Engineer: The binder covers a mostly looped surface on a cupin domain protein from Acetobacteraceae: a short stretch of strand, the loop after it, and the C-terminal tail.

The target is: MTRIATACRYALAGVPLLMLAACAQPVAAPPQPKVTEVFRGHETALGQPLRFPTHDGTIVVSIYEIPPGARLPVHRHPQQRLAYVLAGQLRVSTPGGQSWNYKPGDVVMEMLDHWHSGETLGTETVRLLVIDQTEGNSPNVELHP

The starting antibody Fv is: VH: QVQLQESGPGLVKPSETLSLTCTVSGFSFDDSSFHWVRQAPGKGLEWLGVILEDDFTDYNTPFTSRLTISVDTSKNQFSLKLSSVTAADTAVYYCARIYNNGLAHWGQGTLVTVSS VL: EIVLTQSPDFQSVTPKEKVTITCRASYSVIKFLHWYQQKPDQSPKLLIKHANKLVSGIPSRFSGSGSGTDFTLTINSLEAEDAATYYCQQTFAFPLTFGQGTKLEIK

Analyst: Numbering runs sequentially along each chain, with no antibody scheme. Every structure and binding outcome here is computed rather than measured.

Engineer: What's the predicted binding outcome of heavy D54E + heavy N101D?

Analyst: An improvement, so this becomes the incumbent, the design that further mutations build on. Heavy 54 loses its faint touch on target P95. Heavy 101 keeps its hydrogen bond to the target backbone at L143 but loses the one at V141. These contacts don't explain the gain.

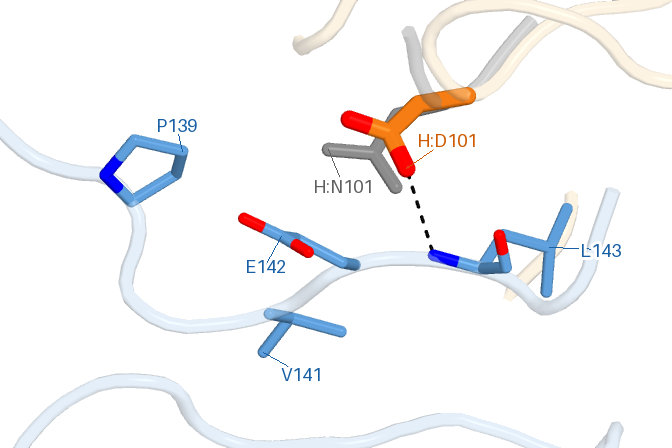
Heavy N101D, old side chain gray and new orange, beside target P139, V141, E142 and L143 in blue. Dashes in these pictures mark polar contacts in a single prediction; the description keeps to bonds found in a majority of the models.

Engineer: Does heavy L52N + light F94L tend to improve or spoil binding?

Analyst: It tends to spoil predicted binding. Heavy L52 rests against target V74 and H144, whereas asparagine only grazes H144. Light 94 loses target L72, and light F32 loses target Y64. Reduced nonpolar contact may be the cost.

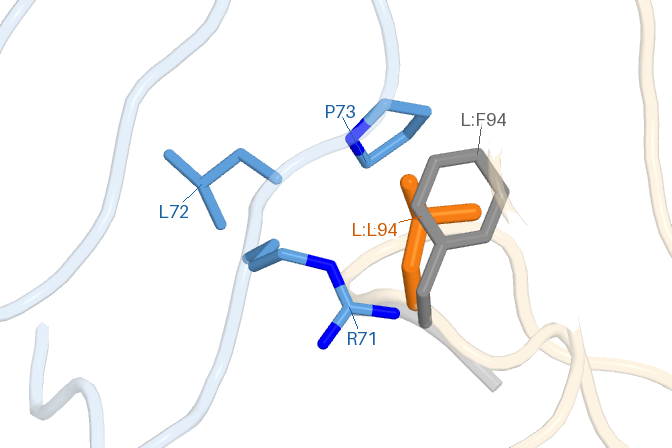
Light F94L beside target R71, L72 and P73.

Engineer: How would binding shift with heavy D101E + light Y27E?

Analyst: It would likely weaken sharply, and no reliable complex is predicted. In the incumbent, heavy D101 bonds to the backbone of target L143, and light Y27 lies against target E65 and P67. A glutamate near E65 could be repelled.

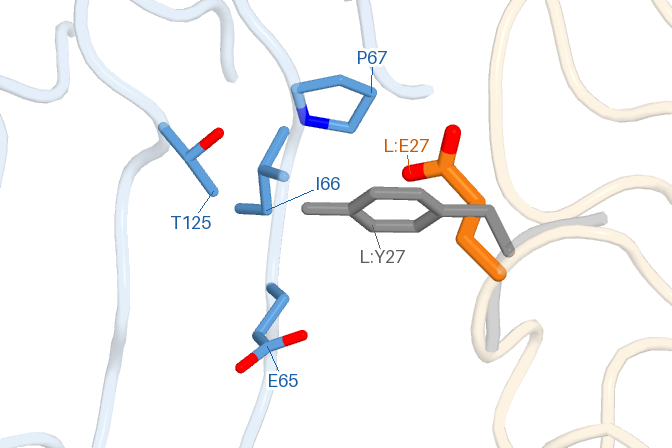
Light Y27E, overlaid on the incumbent's pose, near target E65 and P67.

Engineer: What's the outcome of heavy Y59W + heavy I98Y?

Analyst: A large predicted reduction, with the binder's placement uncertain. Heavy Y59 only brushes target R71, but heavy I98 nestles against target L143, H144 and P145, where an aromatic ring may not fit.

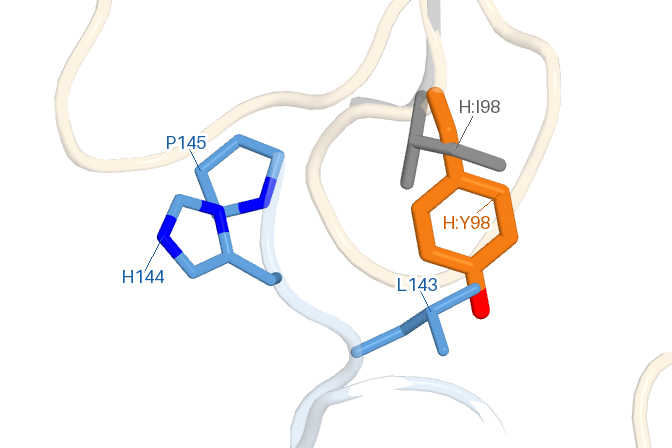
Heavy I98Y, overlaid on the incumbent's pose, near target L143, H144 and P145.

Engineer: Does light I30M + light H50Y help or hurt?

Analyst: It hurts predicted binding badly, leaving no dependable structure. Light I30 normally meets target Y64, and light H50 meets target P139. Longer or bulkier replacements might crowd either contact.

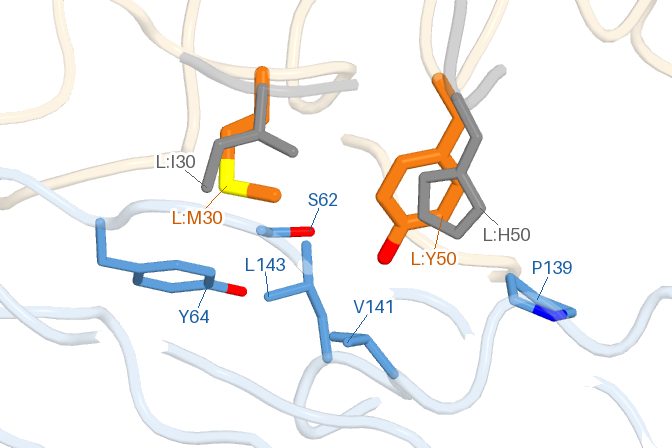
Light I30M + light H50Y with target Y64, P139 and V141.

Engineer: How would binding move with light Y27Q + light F94L?

Analyst: It is predicted to weaken. Glutamine only skims target E65 and P67, suggesting that the tyrosine's broad ring is useful there. Light L94 keeps the phenylalanine's contacts, but light F32 loses target Y64.

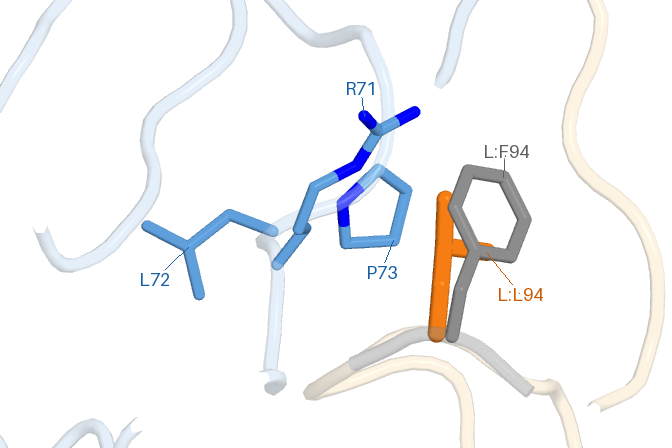
Light F94L against target R71, L72 and P73.

Engineer: What comes of heavy D31T + heavy R97V?

Analyst: A steep drop in predicted binding, with no trustworthy docking. Both original residues only graze the target's tail, so their contacts don't account for it.

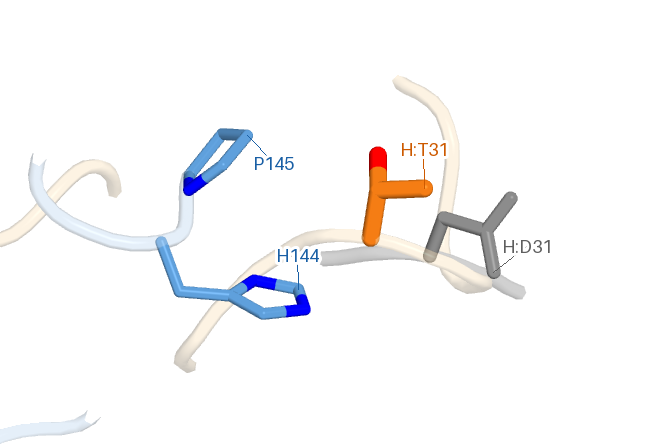
Heavy D31T, overlaid on the incumbent's pose, near target H144 and P145.

Engineer: Does heavy D31F + heavy S32W + heavy D58W improve or spoil binding?

Analyst: It is expected to spoil it. The backbone of heavy F31 bonds to target H144, heavy W32 settles on target P145, and heavy F56 reaches target R71. But heavy D58's salt bridge to that arginine disappears, which may outweigh the additions.

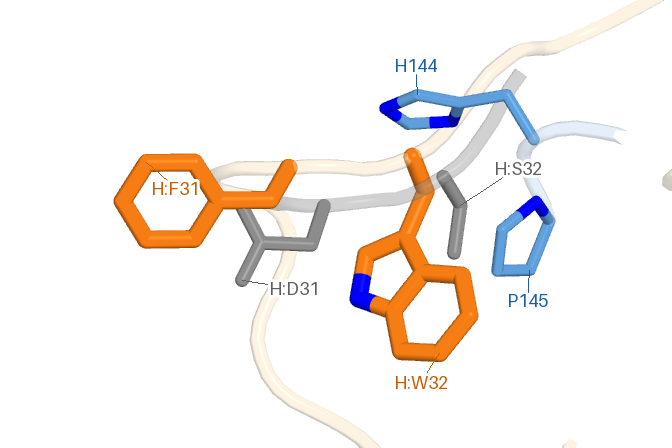
Heavy D31F + heavy S32W beside target H144 and P145.

Engineer: How would binding respond to heavy I98F + light F94L?

Analyst: It would likely fall a long way, and the modelled complex is unreliable. Heavy 98 again puts a ring where isoleucine fits the target's tail, while light 94 gives up its ring against target R71, L72 and P73. Either could contribute.

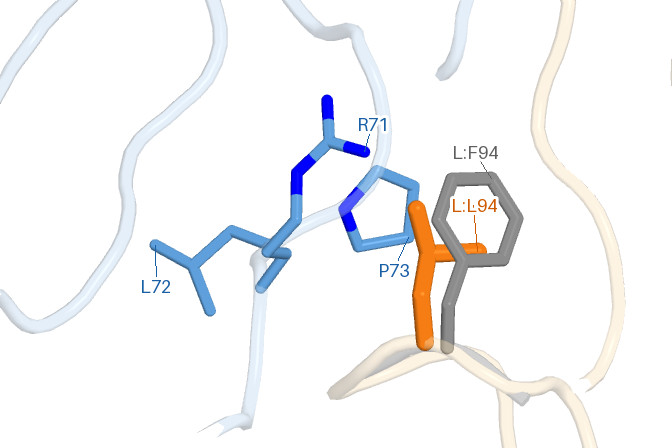
Light F94L near target R71, L72 and P73.

Engineer: What's the outcome of heavy D31I + heavy D58S + light F94V?

Analyst: A large predicted reduction, without a credible bound arrangement. Heavy D31 has little contact to lose, but serine cannot replace heavy D58's charge pairing with target R71, and valine may be too short to cover that loop.

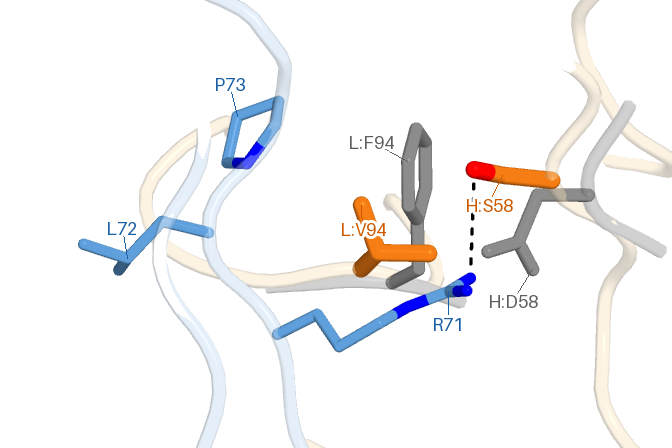
Light F94V + heavy D58S with target R71, L72 and P73.

Engineer: Does heavy L52N + heavy I98F + light Y27Q tend to help or harm?

Analyst: It harms predicted binding greatly, and the new contacts can't be placed. This round alters packing at target V74, the tail and P67 together, so the cause can't be assigned.

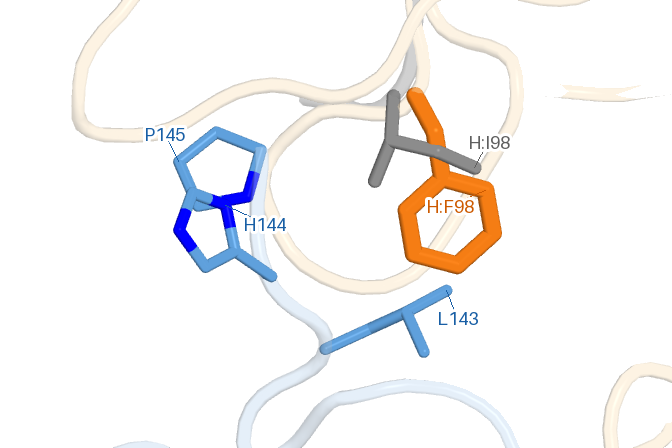
Heavy I98F, overlaid on the incumbent's pose, beside target L143, H144 and P145.

Engineer: How would binding shift with heavy S33A + heavy I98Y?

Analyst: It is predicted to weaken severely, with no settled pose. Alanine lacks the hydroxyl that heavy S33 offers the backbone of target P145. Every round with an aromatic at heavy 98 fares this way, suggesting crowding, though none changes it alone.

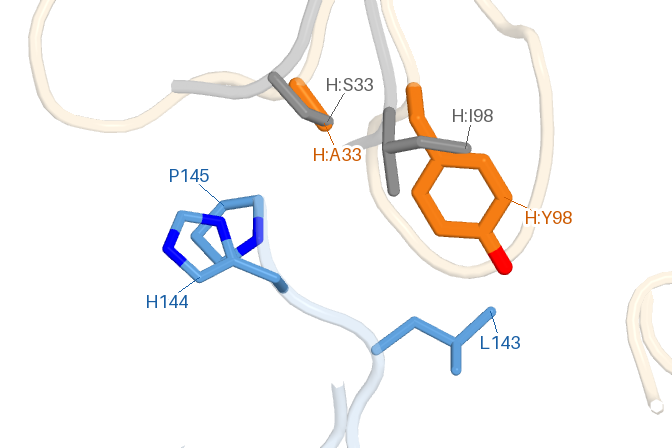
Heavy I98Y + heavy S33A beside target L143, H144 and P145.

Engineer: What results from heavy S32W + heavy D101A?

Analyst: A large reduction in computed binding. Alanine cannot keep the side-chain hydrogen bond to target L143, and tryptophan only brushes the tail. Heavy N100 gains a backbone bond to target L143, but heavy I98 loses target P145. A short polar side chain at heavy 101 seems useful.

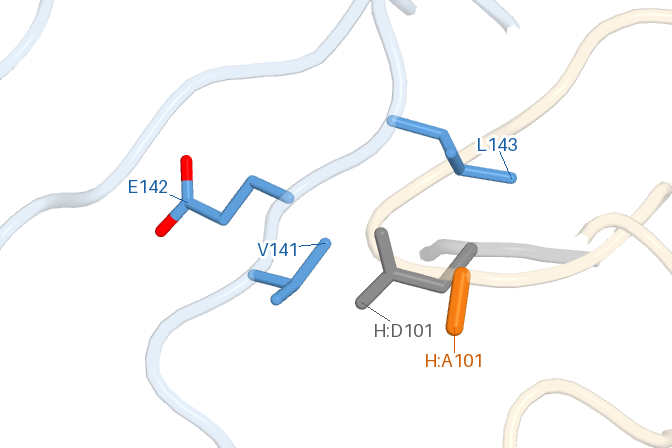
Heavy D101A beside target V141, E142 and L143.

Engineer: Does heavy D101N + light A93I + light F94M improve or spoil binding?

Analyst: It improves predicted binding greatly and becomes the incumbent. Asparagine, which can donate hydrogen bonds as well as accept them, again engages the backbone of both target V141 and L143. Light I93 lies against target P67 and A70, where alanine hardly reaches the loop. Light M94 loses target L72 but keeps the backbone bond to R71 and packing against R71 and P73. No single mutation can take the credit.

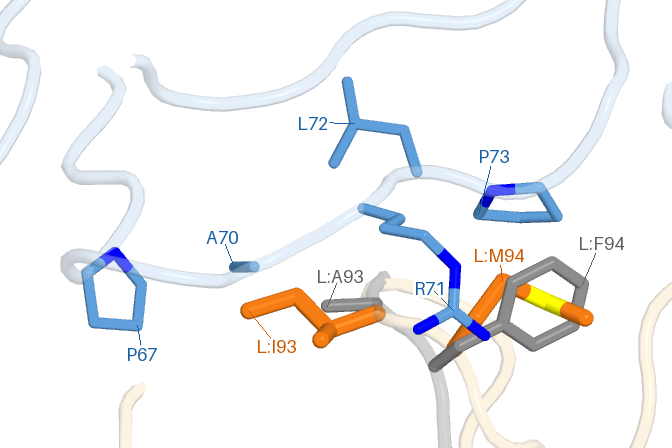
Light F94M + light A93I with target P67, A70, R71, L72 and P73.

Engineer: How would binding change with heavy D31H + light F32Y?

Analyst: It is predicted to strengthen, and both mutations carry forward. Light Y32 keeps target V141 and adds packing and a hydrogen bond to target Y64, plausibly through its new hydroxyl. Heavy 31 stays peripheral, while target H144 gains packing from heavy S33 and a hydrogen bond from heavy E53.

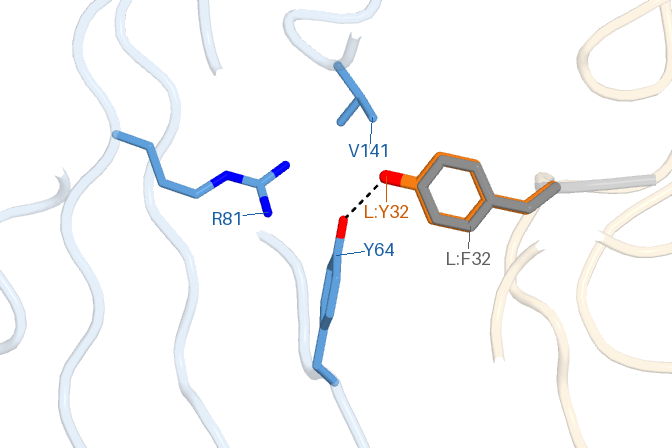
Light F32Y beside target Y64, R81 and V141.

Engineer: What's the outcome of heavy N101D + light Y27Q?

Analyst: A large predicted reduction. Heavy 101 loses its bond to target V141, and light 27 keeps target P67 but loses E65. Heavy S33 and light Y32 also stop packing against target H144 and Y64, respectively. Since heavy N101D is part of the first round's gain, aspartate alone may not be responsible.

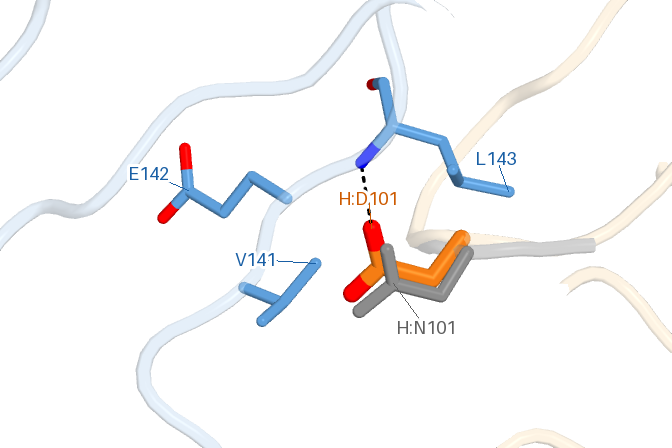
Heavy N101D beside target V141, E142 and L143.

Engineer: Does heavy H31Q + heavy D58S + light F92W help or hurt?

Analyst: It hurts predicted binding badly. Light W92 adds target I66 to its contacts with Y64 and L72, and heavy 31 remains marginal. However, the salt bridge to target R71 goes, as does packing by heavy S33 on target H144 and light Y32 on target Y64. Those losses probably dominate.

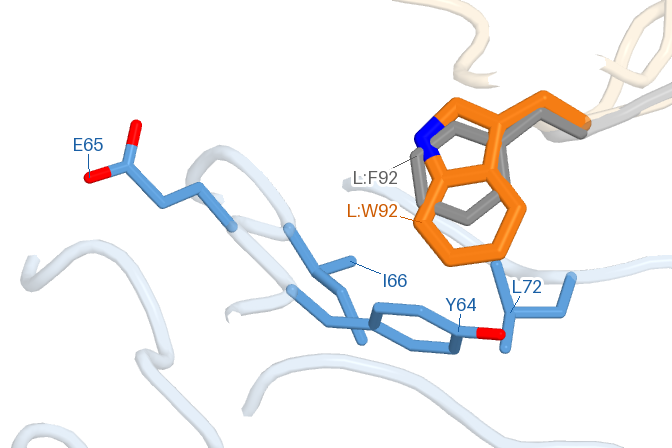
Light F92W beside target Y64, E65, I66 and L72.

Engineer: Which design is best overall?

Analyst: The incumbent carrying heavy D31H + heavy D54E + light F32Y + light A93I + light F94M, with heavy 101 back at asparagine. It is predicted to bind far better than the start, with a confidently modelled interface.

Its sequence is: VH: QVQLQESGPGLVKPSETLSLTCTVSGFSFDHSSFHWVRQAPGKGLEWLGVILEEDFTDYNTPFTSRLTISVDTSKNQFSLKLSSVTAADTAVYYCARIYNNGLAHWGQGTLVTVSS VL: EIVLTQSPDFQSVTPKEKVTITCRASYSVIKYLHWYQQKPDQSPKLLIKHANKLVSGIPSRFSGSGSGTDFTLTINSLEAEDAATYYCQQTFIMPLTFGQGTKLEIK

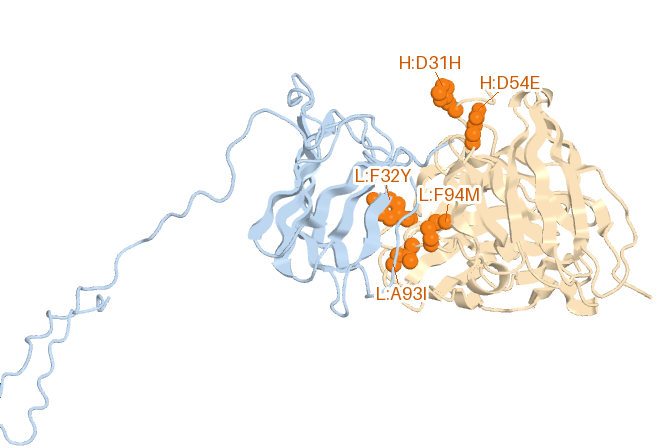
The whole final complex, target pale blue and binder pale orange, with side chains that differ from the start as orange spheres.

Engineer: What does this target want from a binder?

Analyst: The mutations come in groups, so each position's preference is an inference. Along the target's tail, the predictions favor small polar side chains that bond to its backbone, heavy S33 and N101, next to aliphatic packing from heavy L52 and I98.

On the strand and loop, they favor an acid at heavy 58 for target R71, aromatics at light 32 and 92 around target Y64, and tyrosine at light 27 over target E65 and P67. Tyrosine at light 32 also offers a hydrogen bond, while nonpolar light I93 and M94 cover the loop.

They disfavor aromatics at heavy 98, more bulk at light 30 and 50 together, glutamine or glutamate at light 27, and trading the salt bridge for extra packing.